Tuning a minibinder against the flagellar protein FliT

The surface that this binder covers on FliT, a flagellar protein from Clostridium, is mostly helical. It offers a long run of leucine, methionine, isoleucine and aromatic side chains, interspersed with charged ones. The structures and binding effects described here are all predictions, and nothing has been measured.

Target sequence: MNTLKEYLDNYKNITIDLINNLYCDNLDNIDEFMQKRQNILDDLGHLNSSKKEFNSISNEIELAAIEKRLKDVMIEKKEKLRIEMEKISLSRNANNTYNKNLYGKACVFSKKI

Starting minibinder, 93 residues: SVAAESRALLDELIDLIRELYPDGDELIAEFRRAYQADPESMRDYFRDLVDEAPDAVIEKRFPGGAAESLEAYLAEFDGEGGSPLFRLLAADD

Predicted complex (target, then binder):
Amino acid sequence: MNTLKEYLDNYKNITIDLINNLYCDNLDNIDEFMQKRQNILDDLGHLNSSKKEFNSISNEIELAAIEKRLKDVMIEKKEKLRIEMEKISLSRNANNTYNKNLYGKACVFSKKI
Amino acid sequence: SVAAESRALLDELIDLIRELYPDGDELIAEFRRAYQADPESMRDYFRDLVDEAPDAVIEKRFPGGAAESLEAYLAEFDGEGGSPLFRLLAADD
């Protein structure tokens, strides 16, 4: 699988899989997908492919739309995660927790540091 | 609903306890009893557990680290061409 078409098809398929994993909140493998994409980018940098051939294939398989889709999904997921972290951070800083500790959590937490 | 939220918080609390405390079965049993007695207390207990947990555990478990990773990856889309792929090929005259 060493043709320009084969590299770009694989790049597309990896990117679609990444998009689907992001939608499903399956975040454990993001780094692996991004590394697979980077490996293909590195290989493409070594090909003596014409810009015209690249543009023809990328238009045929709609790579620009797929890359834009990935960007948009990552923006959406980053914002959702940021909001959840703000909720956790606000909870950690809330001054009212002392009056609501009705169940012996403090003694258990003091056992672990 | 409050009941569904309280059950989800109990489940998350149990998972976090198992990650933090390898011998945490007795603690889990205490929180299950607290849930049965007052399901709404799970929000306060979850918040307090998150407050005491090491930041590294919280970042791994609750995807703040994923947010930082996504921000770094998104920076790759800021260059010419609008993506890493098209930037690579735009650099070729």
């Amino acid at each position: 699988m060493n043709t320009l078409k084969e590299y770009l098809d694989n790049y597309k398929n990896i990117t679609i899989d990444l998009i689907n994993n992001l939608y499903c909140d399956n975040l454990d493998n993001i780094d692996e997908f991004m590394q697979k994409r980077q490996n293909i980018l590195d290989d493409l940098g070594h090909l003596n492919s014409s810009k015209k051939e690249f543009n023809s294939i990328s238009n045929e398989i709609e790579l620009a739309a797929i890359e834009k889709r990935l960007k948009d999904v990552m923006i959406e997921k980053k914002e959702k995660l940021r909001i959840e972290m703000e909720k956790i951070s606000l909870s950690r800083n809330a001054n009212n927790t002392y009056n609501k500790n009705l169940y012996g959590k403090a003694c258990v937490f003091s056992k672990k540091i | 609903s409050v009941a569904a939220e309280s059950r989800a918080l109990l489940d998350e609390l149990i998972d976090l306890i198992r990650e933090l405390y390898p011998d945490g079965d007795e603690l889990i049993a205490e929180f299950r009893r607290a849930y049965q007695a007052d399901p709404e207390s799970m929000r306060d207990y979850f918040r307090d557990l998150v407050d005491e947990a090491p930041d590294a555990v919280i970042e791994k478990r609750f995807p703040g680290g994923a947010a930082e990773s996504l921000e770094a990856y998104l920076a790759e889309f800021d260059g010419e061409g609008g993506s890493p792929l098209f930037r690579l090929l735009a650099a070729d005259d």

At the outset, binder helix 6 rests on a hydrophobic patch around the target's Leu41, Phe54 and Leu63. Helix 5 lies across FliT's Met74 and neighbouring lysines, while helices 3 and 4 reach its Arg92. Each candidate makes a few swaps in the binder, starting from the best design so far, and is compared with that design.

The first candidate carries D38V and D48Q. Asp38, in a loop, has no lasting contact with FliT, and Asp48 in helix 3 only grazes the target's Phe109. The pair is inferior by the score. No reliable pose emerges, and such sparse original contacts do not explain the loss.

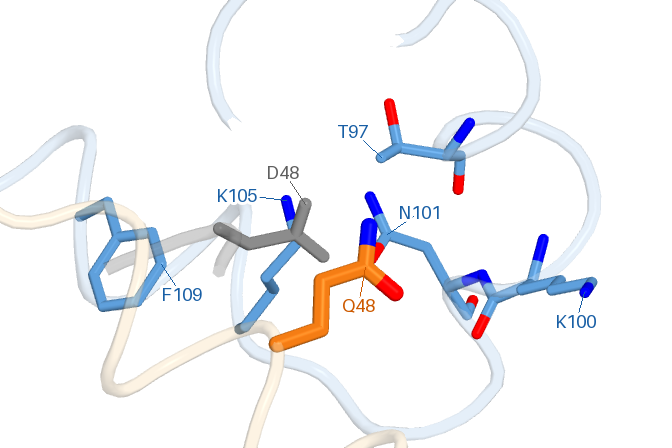
The D48Q swap, with the old side chain in gray, the new one in orange, and target residues including Lys105 and Phe109 in blue. These views use one predicted model apiece and draw its polar contacts as dashes; the text follows the consensus of the predictions, so the two can differ.

L27F and E30A change two helix 2 residues, neither in steady contact with the target. Together they are expected to hurt. The binder cannot be placed with confidence, so the cause stays open.

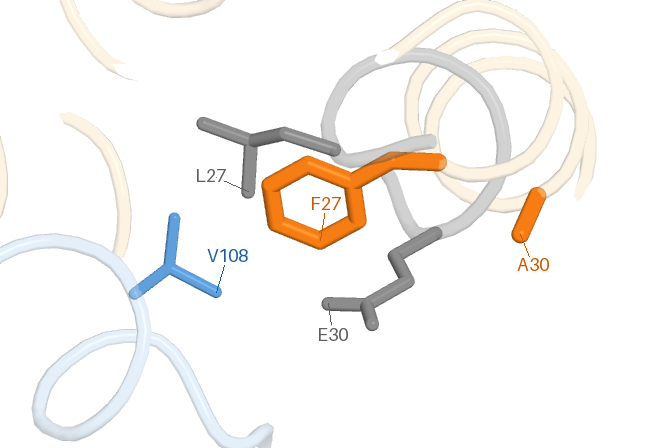
L27F and E30A, shown with target Val108.

Next come Y21F, D48L, D51N and L70P. The loop residue Tyr21 has no regular partner, Asp48 brushes FliT's Phe109, and Asp51 in helix 3 makes a backbone hydrogen bond to its Arg92. Leu70 in helix 5 lies against the target's Met74, Lys77 and Lys78. This candidate is inferior by the score, and its pose is uncertain. Proline is a reasonable suspect, since it lacks the amide hydrogen that a helix needs.

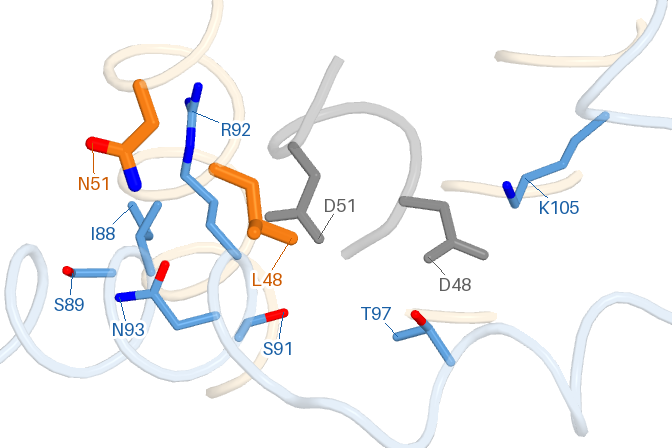
D48L and D51N, shown with target Ile88, Ser91 and Arg92.

Another candidate combines S41G, D51N and A67Y. Ser41 in helix 3 makes no steady contact, Asp51 has its bond to target Arg92, and Ala67 in helix 5 touches target Leu81. The set is expected to hurt and yields no dependable pose. Glycine may loosen the helix, or tyrosine may be too bulky for its site.

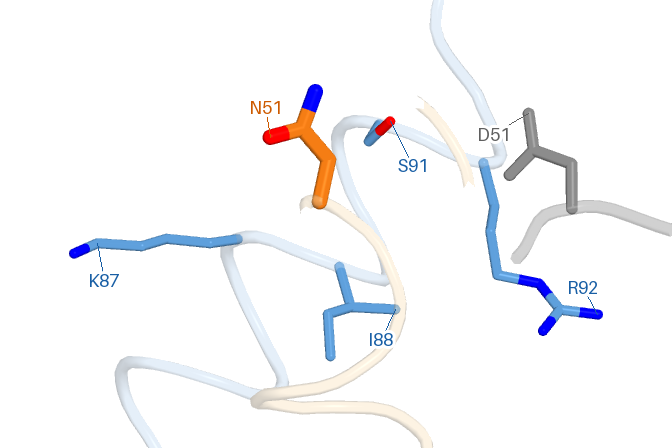
D51N, shown with target Lys87, Ile88, Ser91 and Arg92.

D51N is then paired with A67L, again changing the residues that meet FliT's Arg92 and Leu81. The result is superior by the score, and both swaps carry forward. Asn51 rests against the target's Arg92 and Asn95, Leu67 reaches its Lys78 as well as Leu81, and binder Ser69 gains a hydrogen bond to target Asp31. Leucine plausibly fills space that alanine leaves empty. Since D51N also appears in two losing candidates, it does not guarantee a gain.

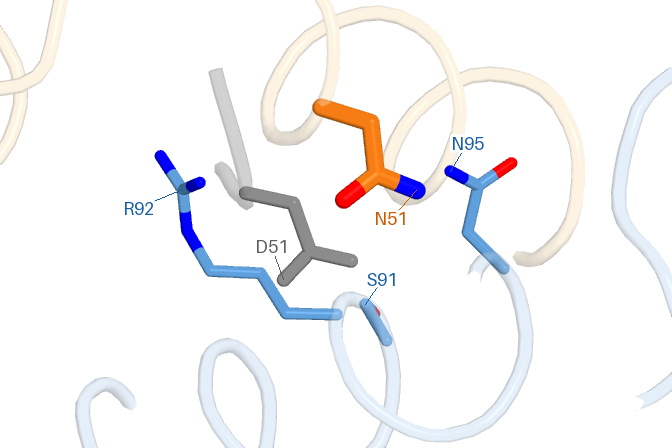
D51N, shown with target Ser91, Arg92 and Asn95.

N51D reverses the swap beside FliT's Arg92 and Asn95, while E76D shortens a helix 5 glutamate that skims its Met34. By the score this is inferior, with no trustworthy pose. That fits a preference for neutral Asn51 in the binder, though E76D could equally be responsible.

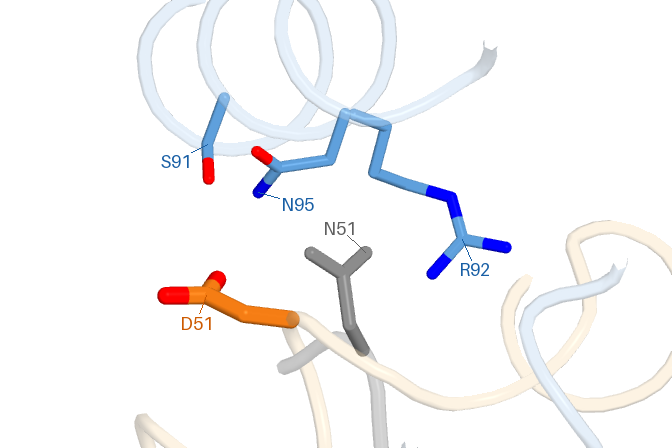
N51D, shown with target Ser91, Arg92 and Asn95.

L27W, S83K and L85F all add bulk. Leu27 now touches target Lys112, and the loop residue Ser83 hydrogen-bonds to target Glu67. Leu85 in helix 6 sits among FliT's Leu8, Tyr11, Leu41, Phe54 and Leu63. These swaps are expected to hurt badly, and the placement becomes unreliable. A rigid ring may not fit the leucine's pocket, and lysine, despite its complementary charge, may be too long to replace serine's bond.

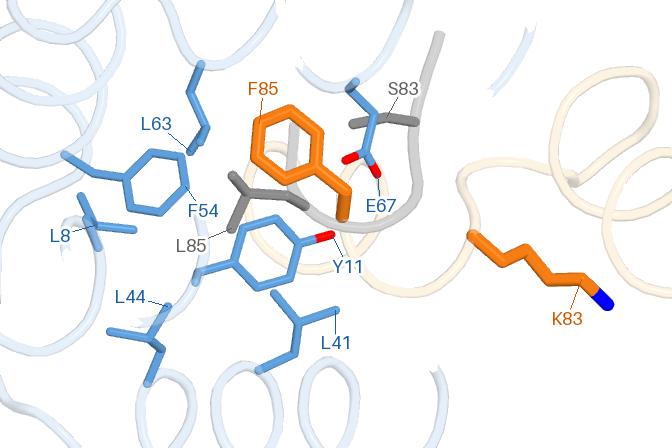
L85F and S83K, shown with target Tyr11, Leu41, Phe54, Leu63 and Glu67.

L85F appears again with Y21E, L67A and P84F. Leu85 occupies its pocket, Tyr21 grazes target Phe109, Leu67 covers target Lys78 and Leu81, and Pro84 in helix 6 touches target Leu41. The candidate is far inferior by the score. Without a credible pose, one can only infer that adjacent phenylalanines might crowd helix 6 while alanine gives up packing on helix 5.

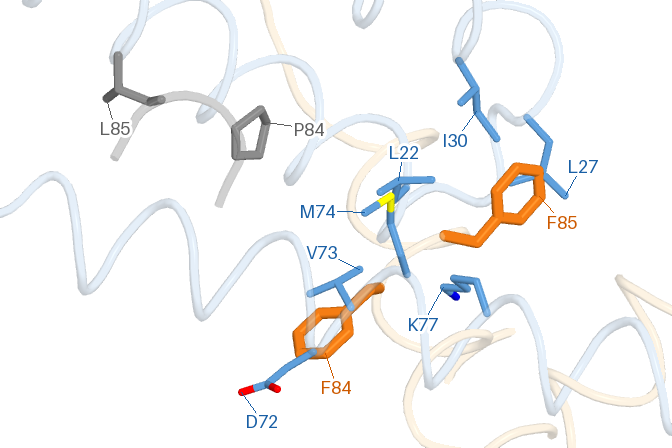
L85F and P84F, shown with target Leu22, Leu27, Ile30 and Met74.

The next swaps are E12V, L27M, F62Y and F77W. Glu12 in helix 1 sits near the like charge of target Glu84, and Leu27 touches target Lys112. The loop residue Phe62 lies on FliT's Glu84 and Ile88, and Phe77 in helix 5 on its Glu67, Leu70, Lys71 and Met74. This combination is expected to help and becomes the best design so far. Val12 now packs against target Glu84, while Tyr62 hydrogen-bonds to that glutamate and contacts FliT's Leu81, Met85 and Ile88. Met27 meets target Phe109, and Trp77 extends to target Met34. Trading repulsion for a hydrogen bond probably contributes, although no swap is tested alone.

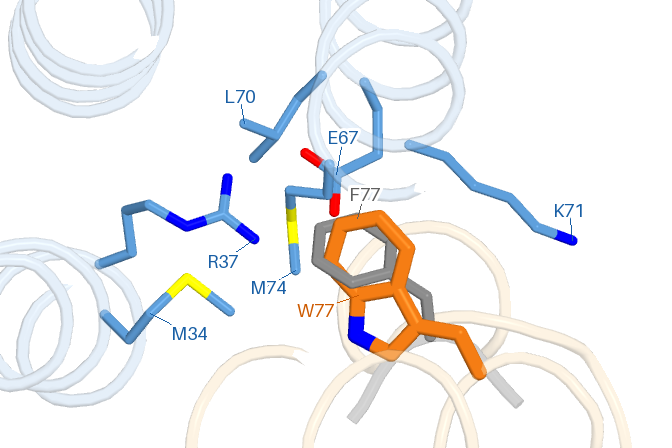
F77W, shown with target Met34, Leu70, Lys71 and Met74.

L67D and L85P replace two leucines, the first now against FliT's Lys78, Leu81, Arg82 and Met85, the second against its Tyr11, Leu63 and Glu67. A large drop by the score follows, and no convincing pose remains. Aspartate probably suits the nonpolar contacts poorly, even with basic residues nearby, and proline lacks leucine's reach.

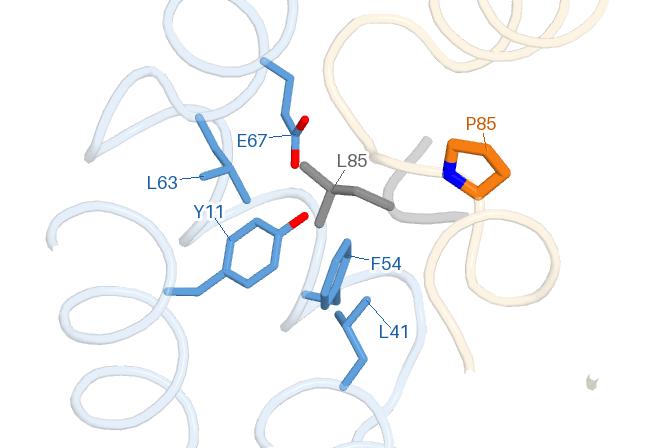
L85P, shown with target Tyr11, Leu41, Phe54, Leu63 and Glu67.

A8R, R47Y and L70I come together. Ala8 in helix 1 and Arg47 in helix 3 only brush the target's Glu84 and Ser91, respectively, while Leu70 contacts its Ile30, Met74, Lys77 and Lys78. The candidate is far superior by the score, and all three swaps are kept.

The binder settles into a shifted pose. Arg8 lies against target Tyr23, hydrogen-bonds to its backbone and forms a salt bridge with target Asp25, despite the like charge of FliT's Lys77 nearby. Binder Asp11 and Val12 join in at target Tyr23 and Cys24. Tyr47 hydrogen-bonds to target Glu84, and Ile70 retains the leucine's partners apart from Lys77. The new anchoring of helix 1 is an attractive explanation, but the credit belongs to the set.

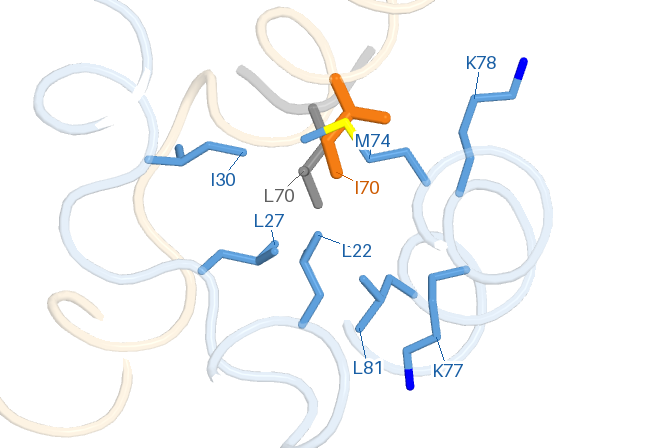
L70I, shown with target Ile30, Met74, Lys77 and Lys78.

R8A, V12E, I70L and W77F restore starting residues. Arg8 holds FliT's Tyr23 and Asp25, Val12 touches its Cys24, Ile70 its Ile30, Met74 and Lys78, and Trp77 its Glu67, Lys68 and Lys71. The reversal is expected to hurt greatly. The pose moves, Ala8 and Glu12 find no steady partners, and binder Asp11 loses target Tyr23. Leu70 and Phe77 still pack against FliT, which points to the release of helix 1 as the likelier cause.

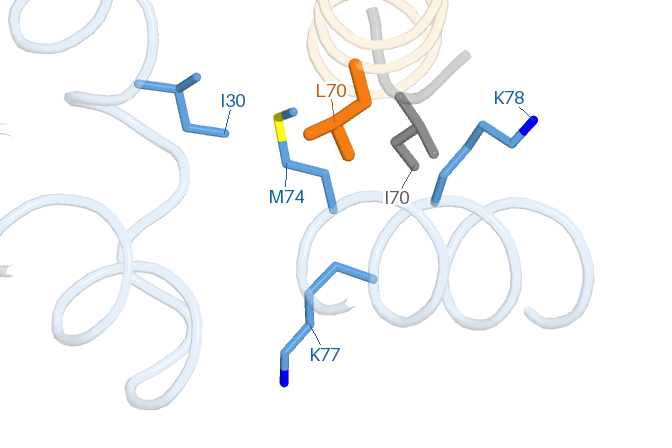
I70L, shown with target Ile30, Met74, Lys77 and Lys78.

Another candidate carries V12R, Y21D, R61Y and W77Q. Val12 and Trp77 have the contacts just described, and Tyr21 hydrogen-bonds to the backbone of target Lys105. Arg61 in helix 4 bonds to the backbone of FliT's Cys24, lies on its Asn26, and pairs main chain to main chain with its Leu27 and Asp28. By the score, the outcome is far inferior. Arg12 gains a salt bridge to target Asp28 and Gln77 a hydrogen bond to target Glu67, but Asp21 and Tyr61 disengage, and binder Arg8 loses its salt bridge. The new bonds apparently cannot repay those losses.

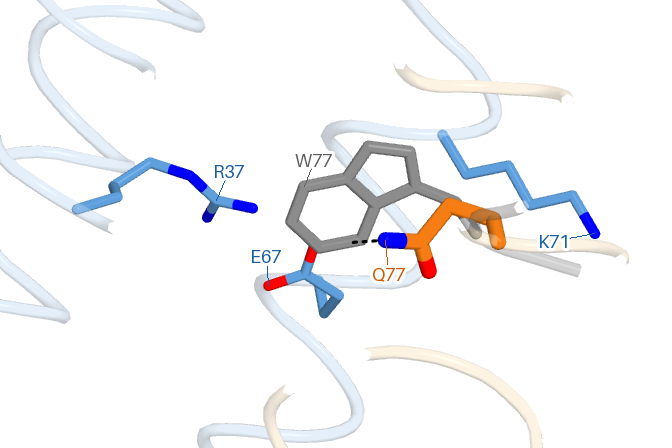
W77Q, shown with target Arg37, Glu67 and Lys71.

L74F, F86L and A90V alter helices 5 and 6. Leu74 sits against FliT's Lys71, Met74 and Ile75, Phe86 covers its Ala64 and Glu67, and Ala90 just reaches its Lys51. The swaps are expected to hurt substantially and leave the pose unresolved. All three remain hydrophobic, which suggests that shape matters here too.

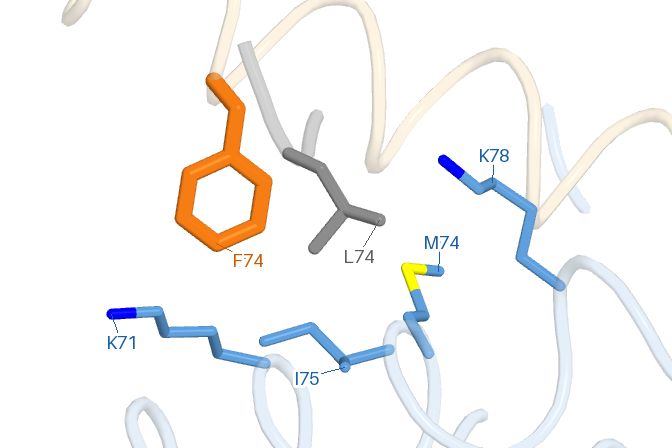
L74F, shown with target Lys71, Met74, Ile75 and Lys78.

V12Y, F31W, Y45G and L85I span the interface. Val12 touches target Cys24, while Phe31 in helix 2 and Tyr45 in helix 3 share target Val108 and reach FliT's Phe109 and Lys112, respectively. Leu85 contacts the target's Tyr11, Leu41, Leu63 and Glu67. This candidate proves far inferior by the score and cannot be reliably positioned. Glycine removes a packing ring and may weaken its helix, and the other replacements may fit poorly.

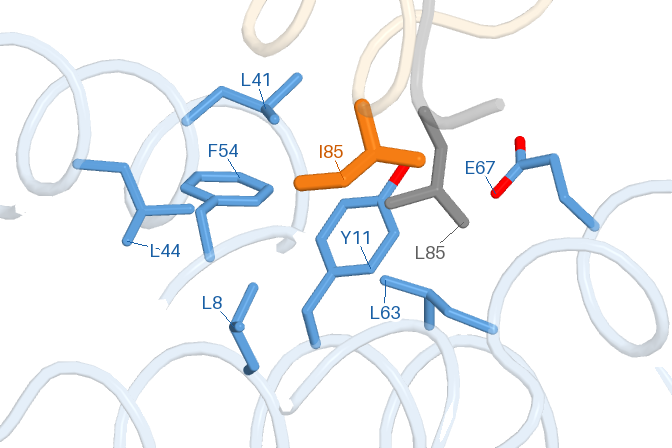
L85I, shown with target Tyr11, Leu41, Phe54 and Leu63.

With R8H, L67V, I70M and L89T, the arginine on FliT's Tyr23 and Asp25 changes alongside three packing residues. Leu67 meets target Arg82 and Met85, and Ile70 target Ile30, Met74 and Lys78. Leu89 in helix 6 touches target Phe54 and makes a backbone hydrogen bond to target Lys51. The set is expected to hurt severely. In the altered pose, Val67, Met70 and Thr89 all still pack, but His8 merely grazes FliT's Glu84 and Lys87, and binder Asp11 and Val12 lose their partners. Histidine, shorter and mostly neutral, probably cannot secure helix 1 as arginine does.

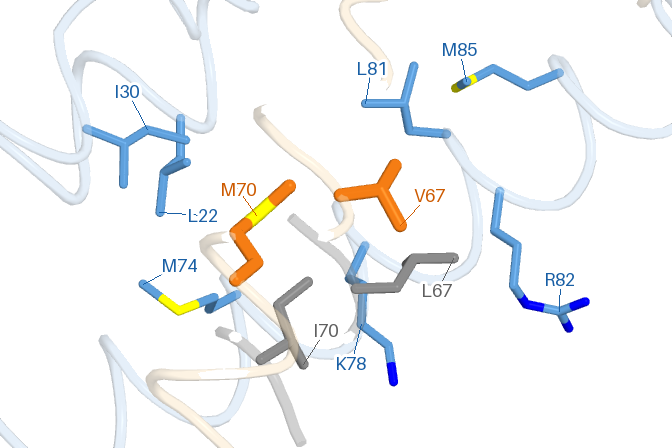
I70M and L67V, shown with target Ile30, Met74, Leu81 and Arg82.

A53L, Y62F and E80P all fall in loops. Ala53 makes a backbone hydrogen bond to target Arg92, Tyr62 bonds to the backbone of target Asp25 while resting on FliT's Met85 and Ile88, and Glu80 has no steady partner. The result is far inferior by the score, with no secure pose. Losing the tyrosine hydroxyl may matter, as may a change in loop shape.

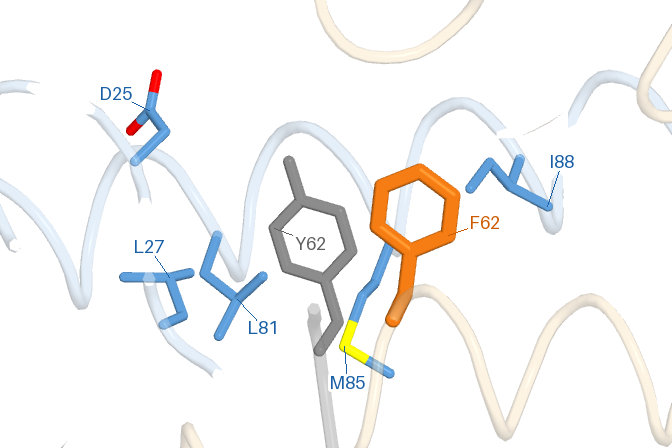
Y62F, shown with target Asp25, Met85 and Ile88.

The best design overall is the candidate that introduces A8R, R47Y and L70I, retaining D51N, A67L, E12V, L27M, F62Y and F77W. It is far superior to the start by the score, and its interface is predicted with confidence.

Final sequence: SVAAESRRLLDVLIDLIRELYPDGDEMIAEFRRAYQADPESMRDYFYDLVNEAPDAVIEKRYPGGALESIEAYLAEWDGEGGSPLFRLLAADD

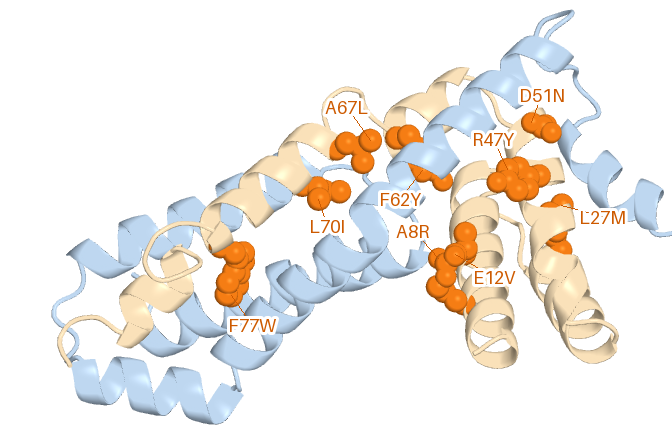
The whole final complex, with the target in pale blue, the binder in pale orange, and side chains that differ from the start as orange spheres.

The predictions favor a binder that combines fitted hydrophobic packing with a polar grip on FliT from Tyr23 to Asp28, though every positional preference is inferred from grouped swaps. The grip uses long, positive side chains at binder positions 8 and 61, a small nonpolar valine at 12, and hydrogen bonds from Asp11 and Tyr62. Along binder helix 3, Tyr47 and neutral Asn51 offer hydrogen bonds to the target's Glu84 and Ser91.

For packing, the predictions favor aliphatic Leu67, Ile70 and Leu74 on binder helix 5, followed by aromatic Trp77, a small hydrogen-bonding Ser83, and Leu85, Phe86 and Leu89 on helix 6. The binder's Met27, Phe31 and Tyr45 supply nonpolar cover around target Val108 and Phe109. The changes to avoid appear to be removing either anchoring arginine, placing an acid at binder position 12 or 67, reshaping its Leu74 or Leu85, and putting proline or glycine in place of a helical residue that packs against the target.